# Substitutions in a nanobody against a phage tail assembly protein

The surface this nanobody covers on its target, a phage tail assembly protein from Hyphomicrobiales, is mostly helical. It mixes methionines, leucines and aromatic rings with polar and charged side chains, and neighbouring loops complete the site. The binding effects described here, like the structures behind them, are computed predictions and have not been measured.

Target sequence, possibly one domain of the protein: MNKHDLKYPITVNGATISSVTIRRPNGGDMVAIGDQVAELMKFYSSNAKASQEYVLAEAAAKLSGTGTDLEAIAAKMTPPTSAVFSAMVDIASRLAGLGEAAAELDVTDLQDIAGKALNTGEAPGRGTVETGDA

Starting nanobody: QLQLVESGGGLVQPGGSLRLSCAASGFTFFFSLDAWVRQPHGKGLEYIATIISVDGSTWYSDSVKGRFTISRDNAKNTLYLQMNSLKPEDTAMYYCAKTKLGLYPDELKTYKGQGTQVTVSS

Numbering runs sequentially along each chain and follows no antibody scheme. Each variant is made from, and compared with, the best design so far, called the parent sequence.

## F30M

F30M is predicted to bind about as tightly as the parent sequence. In the binder's first antigen-binding loop, CDR1, F30 rests against target M41, G115, L118 and N119. The flexible methionine keeps only G115, and the binder shifts its position. The lost contacts do not explain the unchanged result. F30 stays.

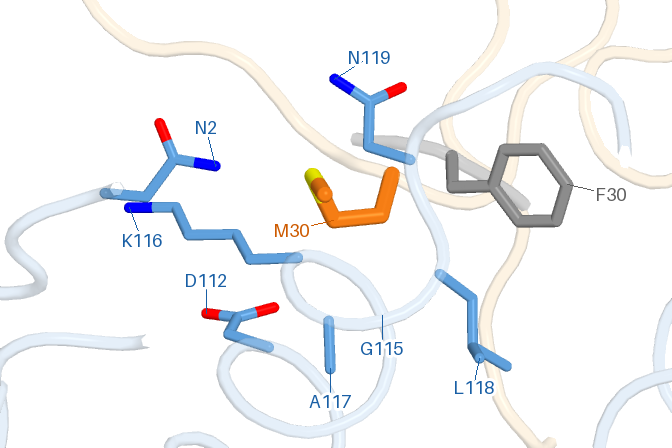
F30M, with the old side chain in gray, the new one in orange, and target residues including G115, L118 and N119 in blue. Throughout, dashed lines are the polar contacts of just the one model drawn; the text follows the consensus of the predictions, so the two can differ.

## D55R

With D55R, the nanobody is predicted to bind more weakly. Binder D55, in CDR2, forms a hydrogen bond with target S45. Arginine touches that serine without bonding to it, and binder F30 loses contact with target M41. A short carboxylate probably suits the serine better than a long, positively charged side chain, and D55 is kept.

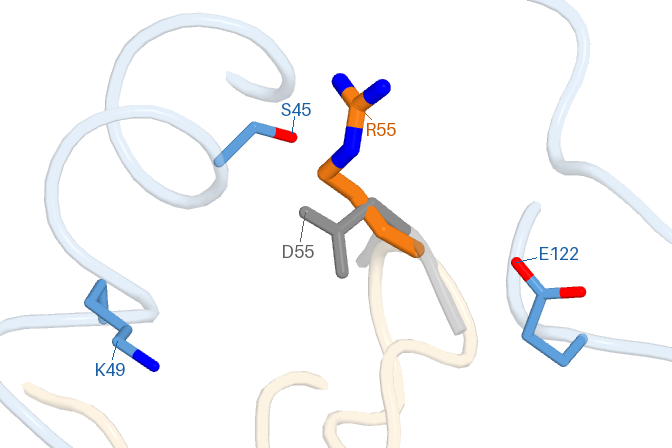
D55R beside target S45, K49 and E122.

## F31V

Weaker binding is predicted for F31V. The ring of binder F31, in CDR1, lies on a hydrophobic patch formed by target L40, M41, Y44 and L118. Valine reaches only Y44 and G115, the binder moves, and its V54 parts from target S45. Valine is also nonpolar, so the likely problem is that it is too small to span the patch. F31 remains.

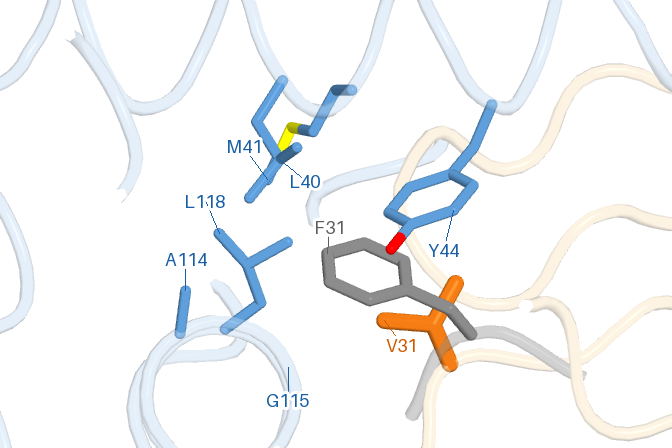
F31V among target L40, M41, Y44 and L118.

## F30Y

F30Y leaves predicted binding essentially unchanged. Tyrosine keeps the phenylalanine's contacts with target G115 and N119, but trades M41 and L118 for K116 as the binder resettles. More polar neighbours are plausible for a ring carrying a hydroxyl. Taken with the methionine variant, this suggests that position 30 tolerates several large side chains. The parent sequence stands.

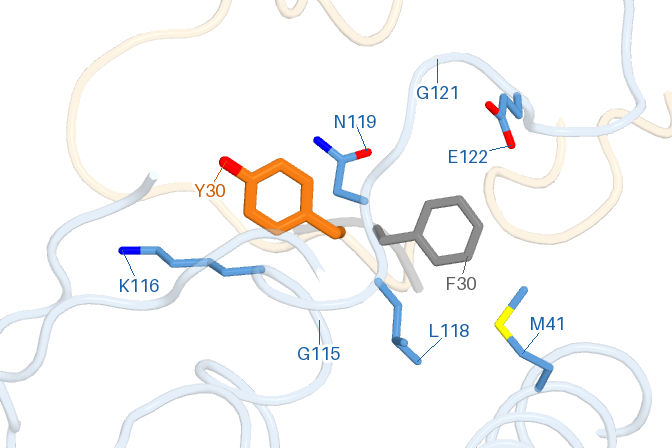
F30Y with target M41, G115, K116, L118 and N119.

## G102A

The G102A variant is predicted to bind more tightly. Binder G102, in CDR3, only grazes target F43, Y44 and Q111, and alanine adds just a light touch on M77. Elsewhere, the repositioned binder gains a hydrogen bond between the backbones of its F30 and target G115.

Contacts at position 102 explain little here. Alanine allows fewer backbone conformations than glycine, so it may steady the loop and help seat the rest of the interface. G102A is carried forward.

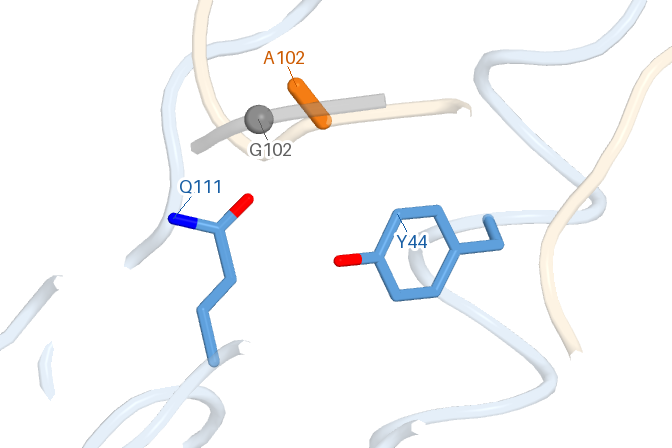
G102A near target Y44 and Q111.

## F31H

F31H is predicted to bind more weakly than the new parent sequence. Binder F31 now covers target L40, M41, Y44, G115 and L118, whereas histidine meets only M41 and Y44. The binder shifts, bringing its L33 against target V55 but breaking the hydrogen bonds from its F30 to target G115 and its D55 to target S45. Although aromatic, histidine is probably too small and polar for this patch. F31 is retained.

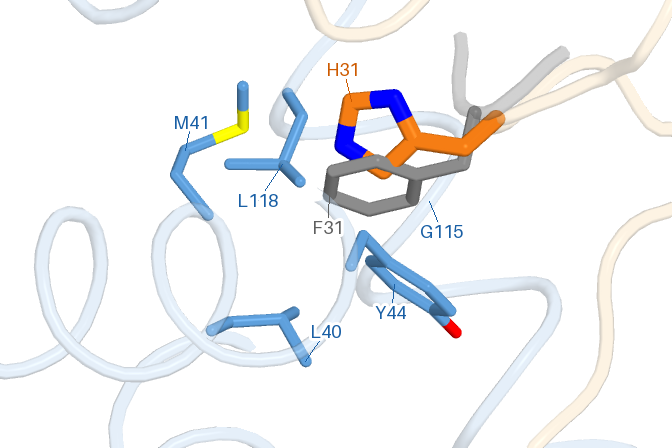
F31H with target L40, M41, Y44, G115 and L118.

## T28V+P105G

Together, T28V+P105G weaken predicted binding. Binder T28, in CDR1, touches target K116, while P105, in CDR3, sits against target Y54, A74 and M77. Neither replacement keeps a stable contact. The binder rearranges and gains a salt bridge from its D55 to target K49, but its losses include the backbone bond to target G115.

Glycine removes both proline's nonpolar surface and its rigidity, which could be costly. The substitutions arrive together, however, so neither can be assigned the effect. Neither is kept.

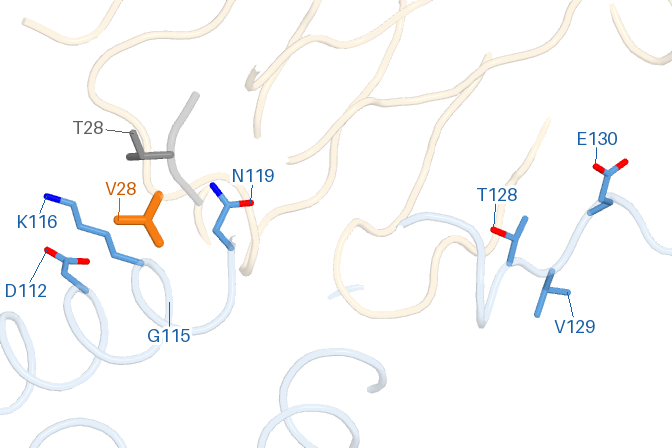
The T28V substitution near target K116, N119 and T128.

## V54I

Predicted binding is much the same with V54I. Binder V54, in CDR2, lies against target M41, Y44 and S45, and isoleucine retains Y44 and S45. As the complex adjusts, binder L108 gains contact with target S51 and binder D55 loses its hydrogen bond to S45. The extra carbon reaches no new partner, and the other changes may offset one another. V54 stays in the parent sequence.

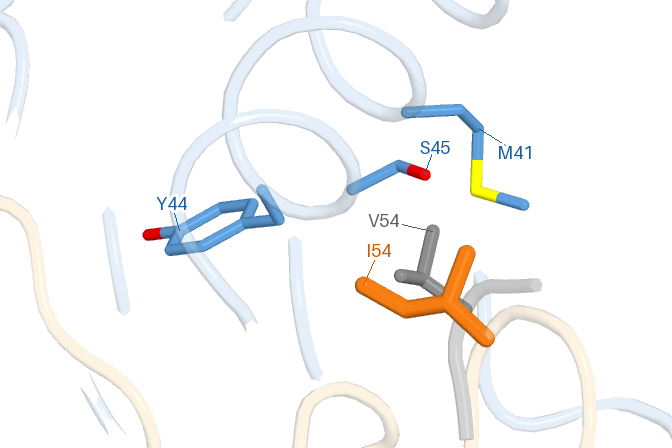
V54I beside target M41, Y44 and S45.

## I52N

I52N makes no appreciable difference to predicted binding. Binder I52, in CDR2, rests on target A48, which the polar asparagine only brushes. Meanwhile, a shift brings binder L33 onto target V55. Either the alanine contact contributes little or the new contact compensates. The substitution is not adopted.

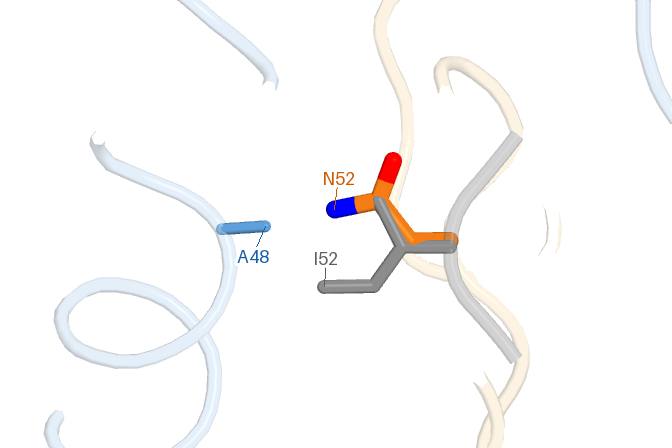
I52N next to target A48.

## F31T

The nanobody carrying F31T is predicted to bind more weakly. Of the target patch beneath F31, threonine touches only Y44. The binder moves, losing its hydrogen bonds to target G115 and S45 and the contact between its F30 and target N119. Valine, histidine and threonine differ in chemistry, yet each covers less of the patch, which suggests that a broad nonpolar ring is what suits it. F31 stays.

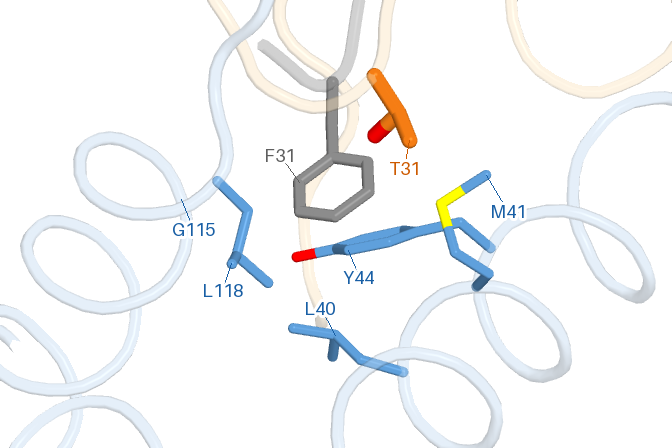
F31T among target L40, M41, Y44 and L118.

## F29Y

Tighter binding is predicted for F29Y. Binder F29, in CDR1, makes only glancing contact with target G115 and N119. Tyrosine settles against D112 and G115 and forms a hydrogen bond with target Y44. Its added hydroxyl plausibly gives a loosely engaged ring a polar anchor. F29Y joins G102A in the parent sequence.

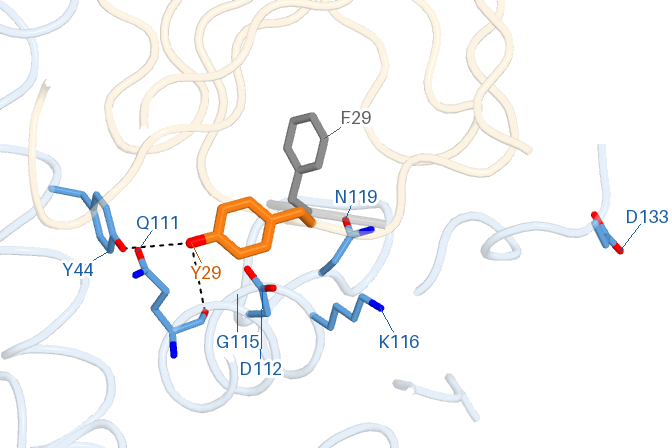
F29Y with target Y44, D112, G115 and N119.

## L103Y

L103Y is predicted to bind more weakly. Binder L103, in CDR3, nestles among target F43, P80, F85, M88 and Q111, with a backbone hydrogen bond to Q111. Tyrosine also bonds to Q111 and picks up P79, but loses F85 and M88. The displaced binder gains some contacts elsewhere, while its F30 loses target M41, L118 and the backbone bond to G115.

This largely hydrophobic pocket seems to fit a branched leucine better than a longer, flat ring with a polar tip. L103 is kept.

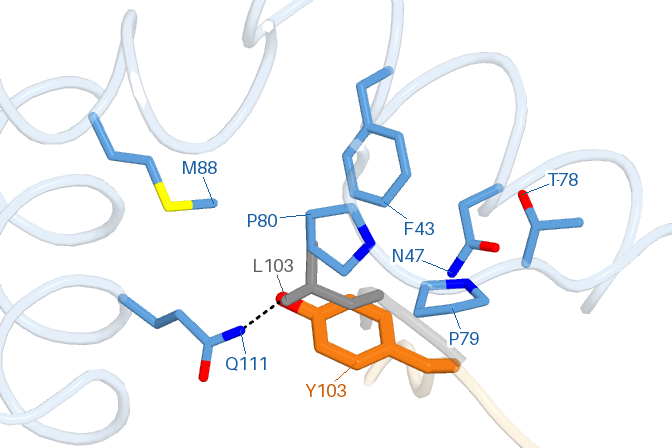
L103Y among target F43, P79, P80, M88 and Q111.

## Y29W+V54W

With Y29W+V54W, the nanobody is predicted to bind more tightly. Binder W29 gives up tyrosine's hydrogen bond to target Y44 and only skims G115 and N119. Binder W54 keeps valine's contacts with target M41, Y44 and S45 and adds a hydrogen bond to S45. The interface also shifts: binder F30 closes onto target G115, L33 moves from target Q52 to A48, and Y47 exchanges target V55 and A59 for Q52.

Tryptophan offers a broad face and a hydrogen-bond donor, which may suit the mixed surface under position 54. No variant isolates either substitution, so the credit belongs to the pair. Both are carried forward.

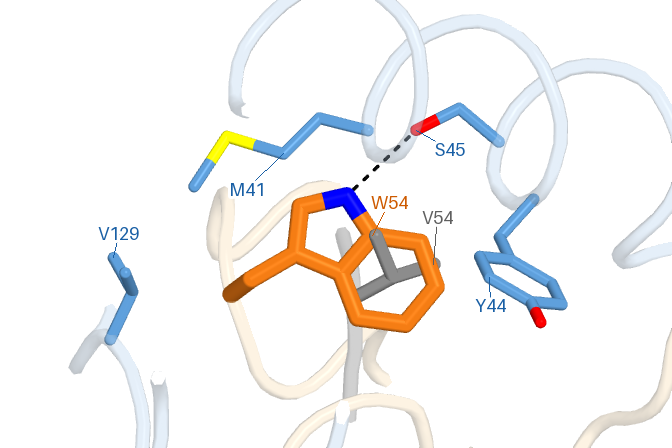
The V54W substitution beside target M41, Y44 and S45.

## T50N

T50N is predicted to bind far more weakly. Binder T50, at the base of CDR2, touches and hydrogen-bonds to target Q52, and asparagine does both too. Around it, binder L33 moves from target A48 to Q52, Y47 moves from target Q52 to V55, and W59 loses target A48.

These contacts do not account for so large an effect. One possibility is that the longer asparagine can bond to Q52 only with the binder less favorably seated. T50 remains.

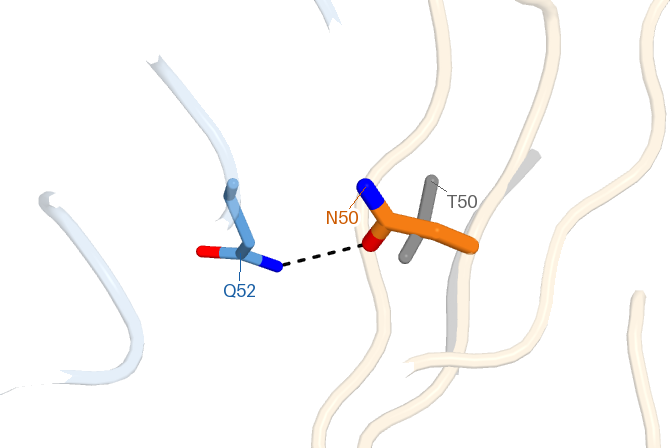
T50N at target Q52, with the old binder overlaid on the new pose.

## P105L

Predicted binding weakens with P105L. Leucine preserves proline's contacts with target Y54, A74 and M77 and extends to A50, S51 and I73. The binder shifts, its L33 and Y47 change partners, and its F30 no longer presses against target G115.

Wider contact is therefore no guarantee of tighter predicted binding. Proline's ring restricts the backbone and may hold CDR3 in a useful shape, a reading also consistent with the paired variant that put glycine here. P105 is retained.

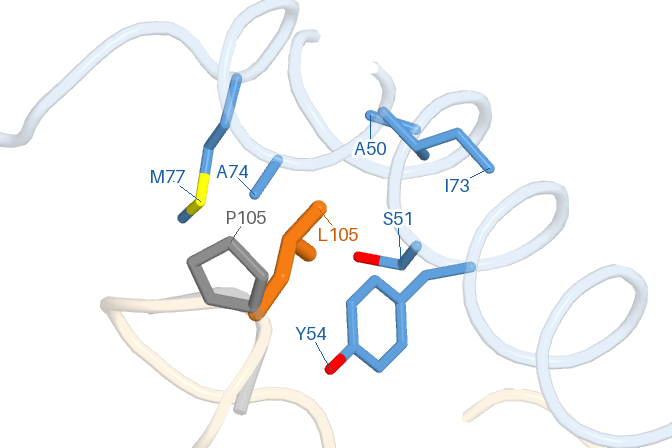
P105L among target A50, S51, Y54, I73, A74 and M77.

## F29W+V54W+G102A and what the target favors

The best design overall differs from the start by F29W+V54W+G102A. It is predicted to bind far more tightly than the starting nanobody, and its interface is modelled with confidence.

Final sequence: QLQLVESGGGLVQPGGSLRLSCAASGFTWFFSLDAWVRQPHGKGLEYIATIISWDGSTWYSDSVKGRFTISRDNAKNTLYLQMNSLKPEDTAMYYCAKTKLALYPDELKTYKGQGTQVTVSS

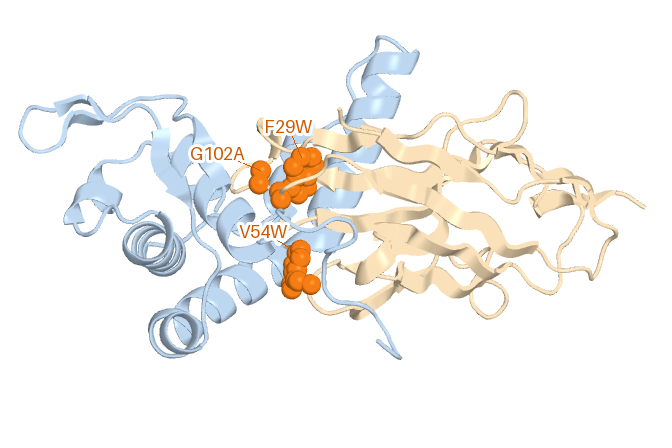
The whole final complex, with the target in pale blue, the binder in pale orange, and the side chains of F29W+V54W+G102A as orange spheres.

The predictions favor a binder with well-fitted hydrophobic anchors: a phenylalanine at 31 across target L40, M41, Y44 and L118, and a leucine at 103 among target F43, P80, F85 and M88. Near that leucine, they favor alanine at 102 and proline at 105, probably because these restrain the loop.

Among polar contacts, they favor threonine at binder position 50 for target Q52 and aspartate at 55 for target S45. Binder K100 also forms a salt bridge with target D112, though no variant tests it. Tryptophans at 29 and 54 are favored as a pair, with W54 making the closer contact. There is more freedom at position 30, which accepts methionine or tyrosine, and at 52, which accepts asparagine.

The predictions argue against smaller or more polar side chains at 31, tyrosine at 103, arginine at 55, replacing the proline at 105 and, most strongly, asparagine at 50.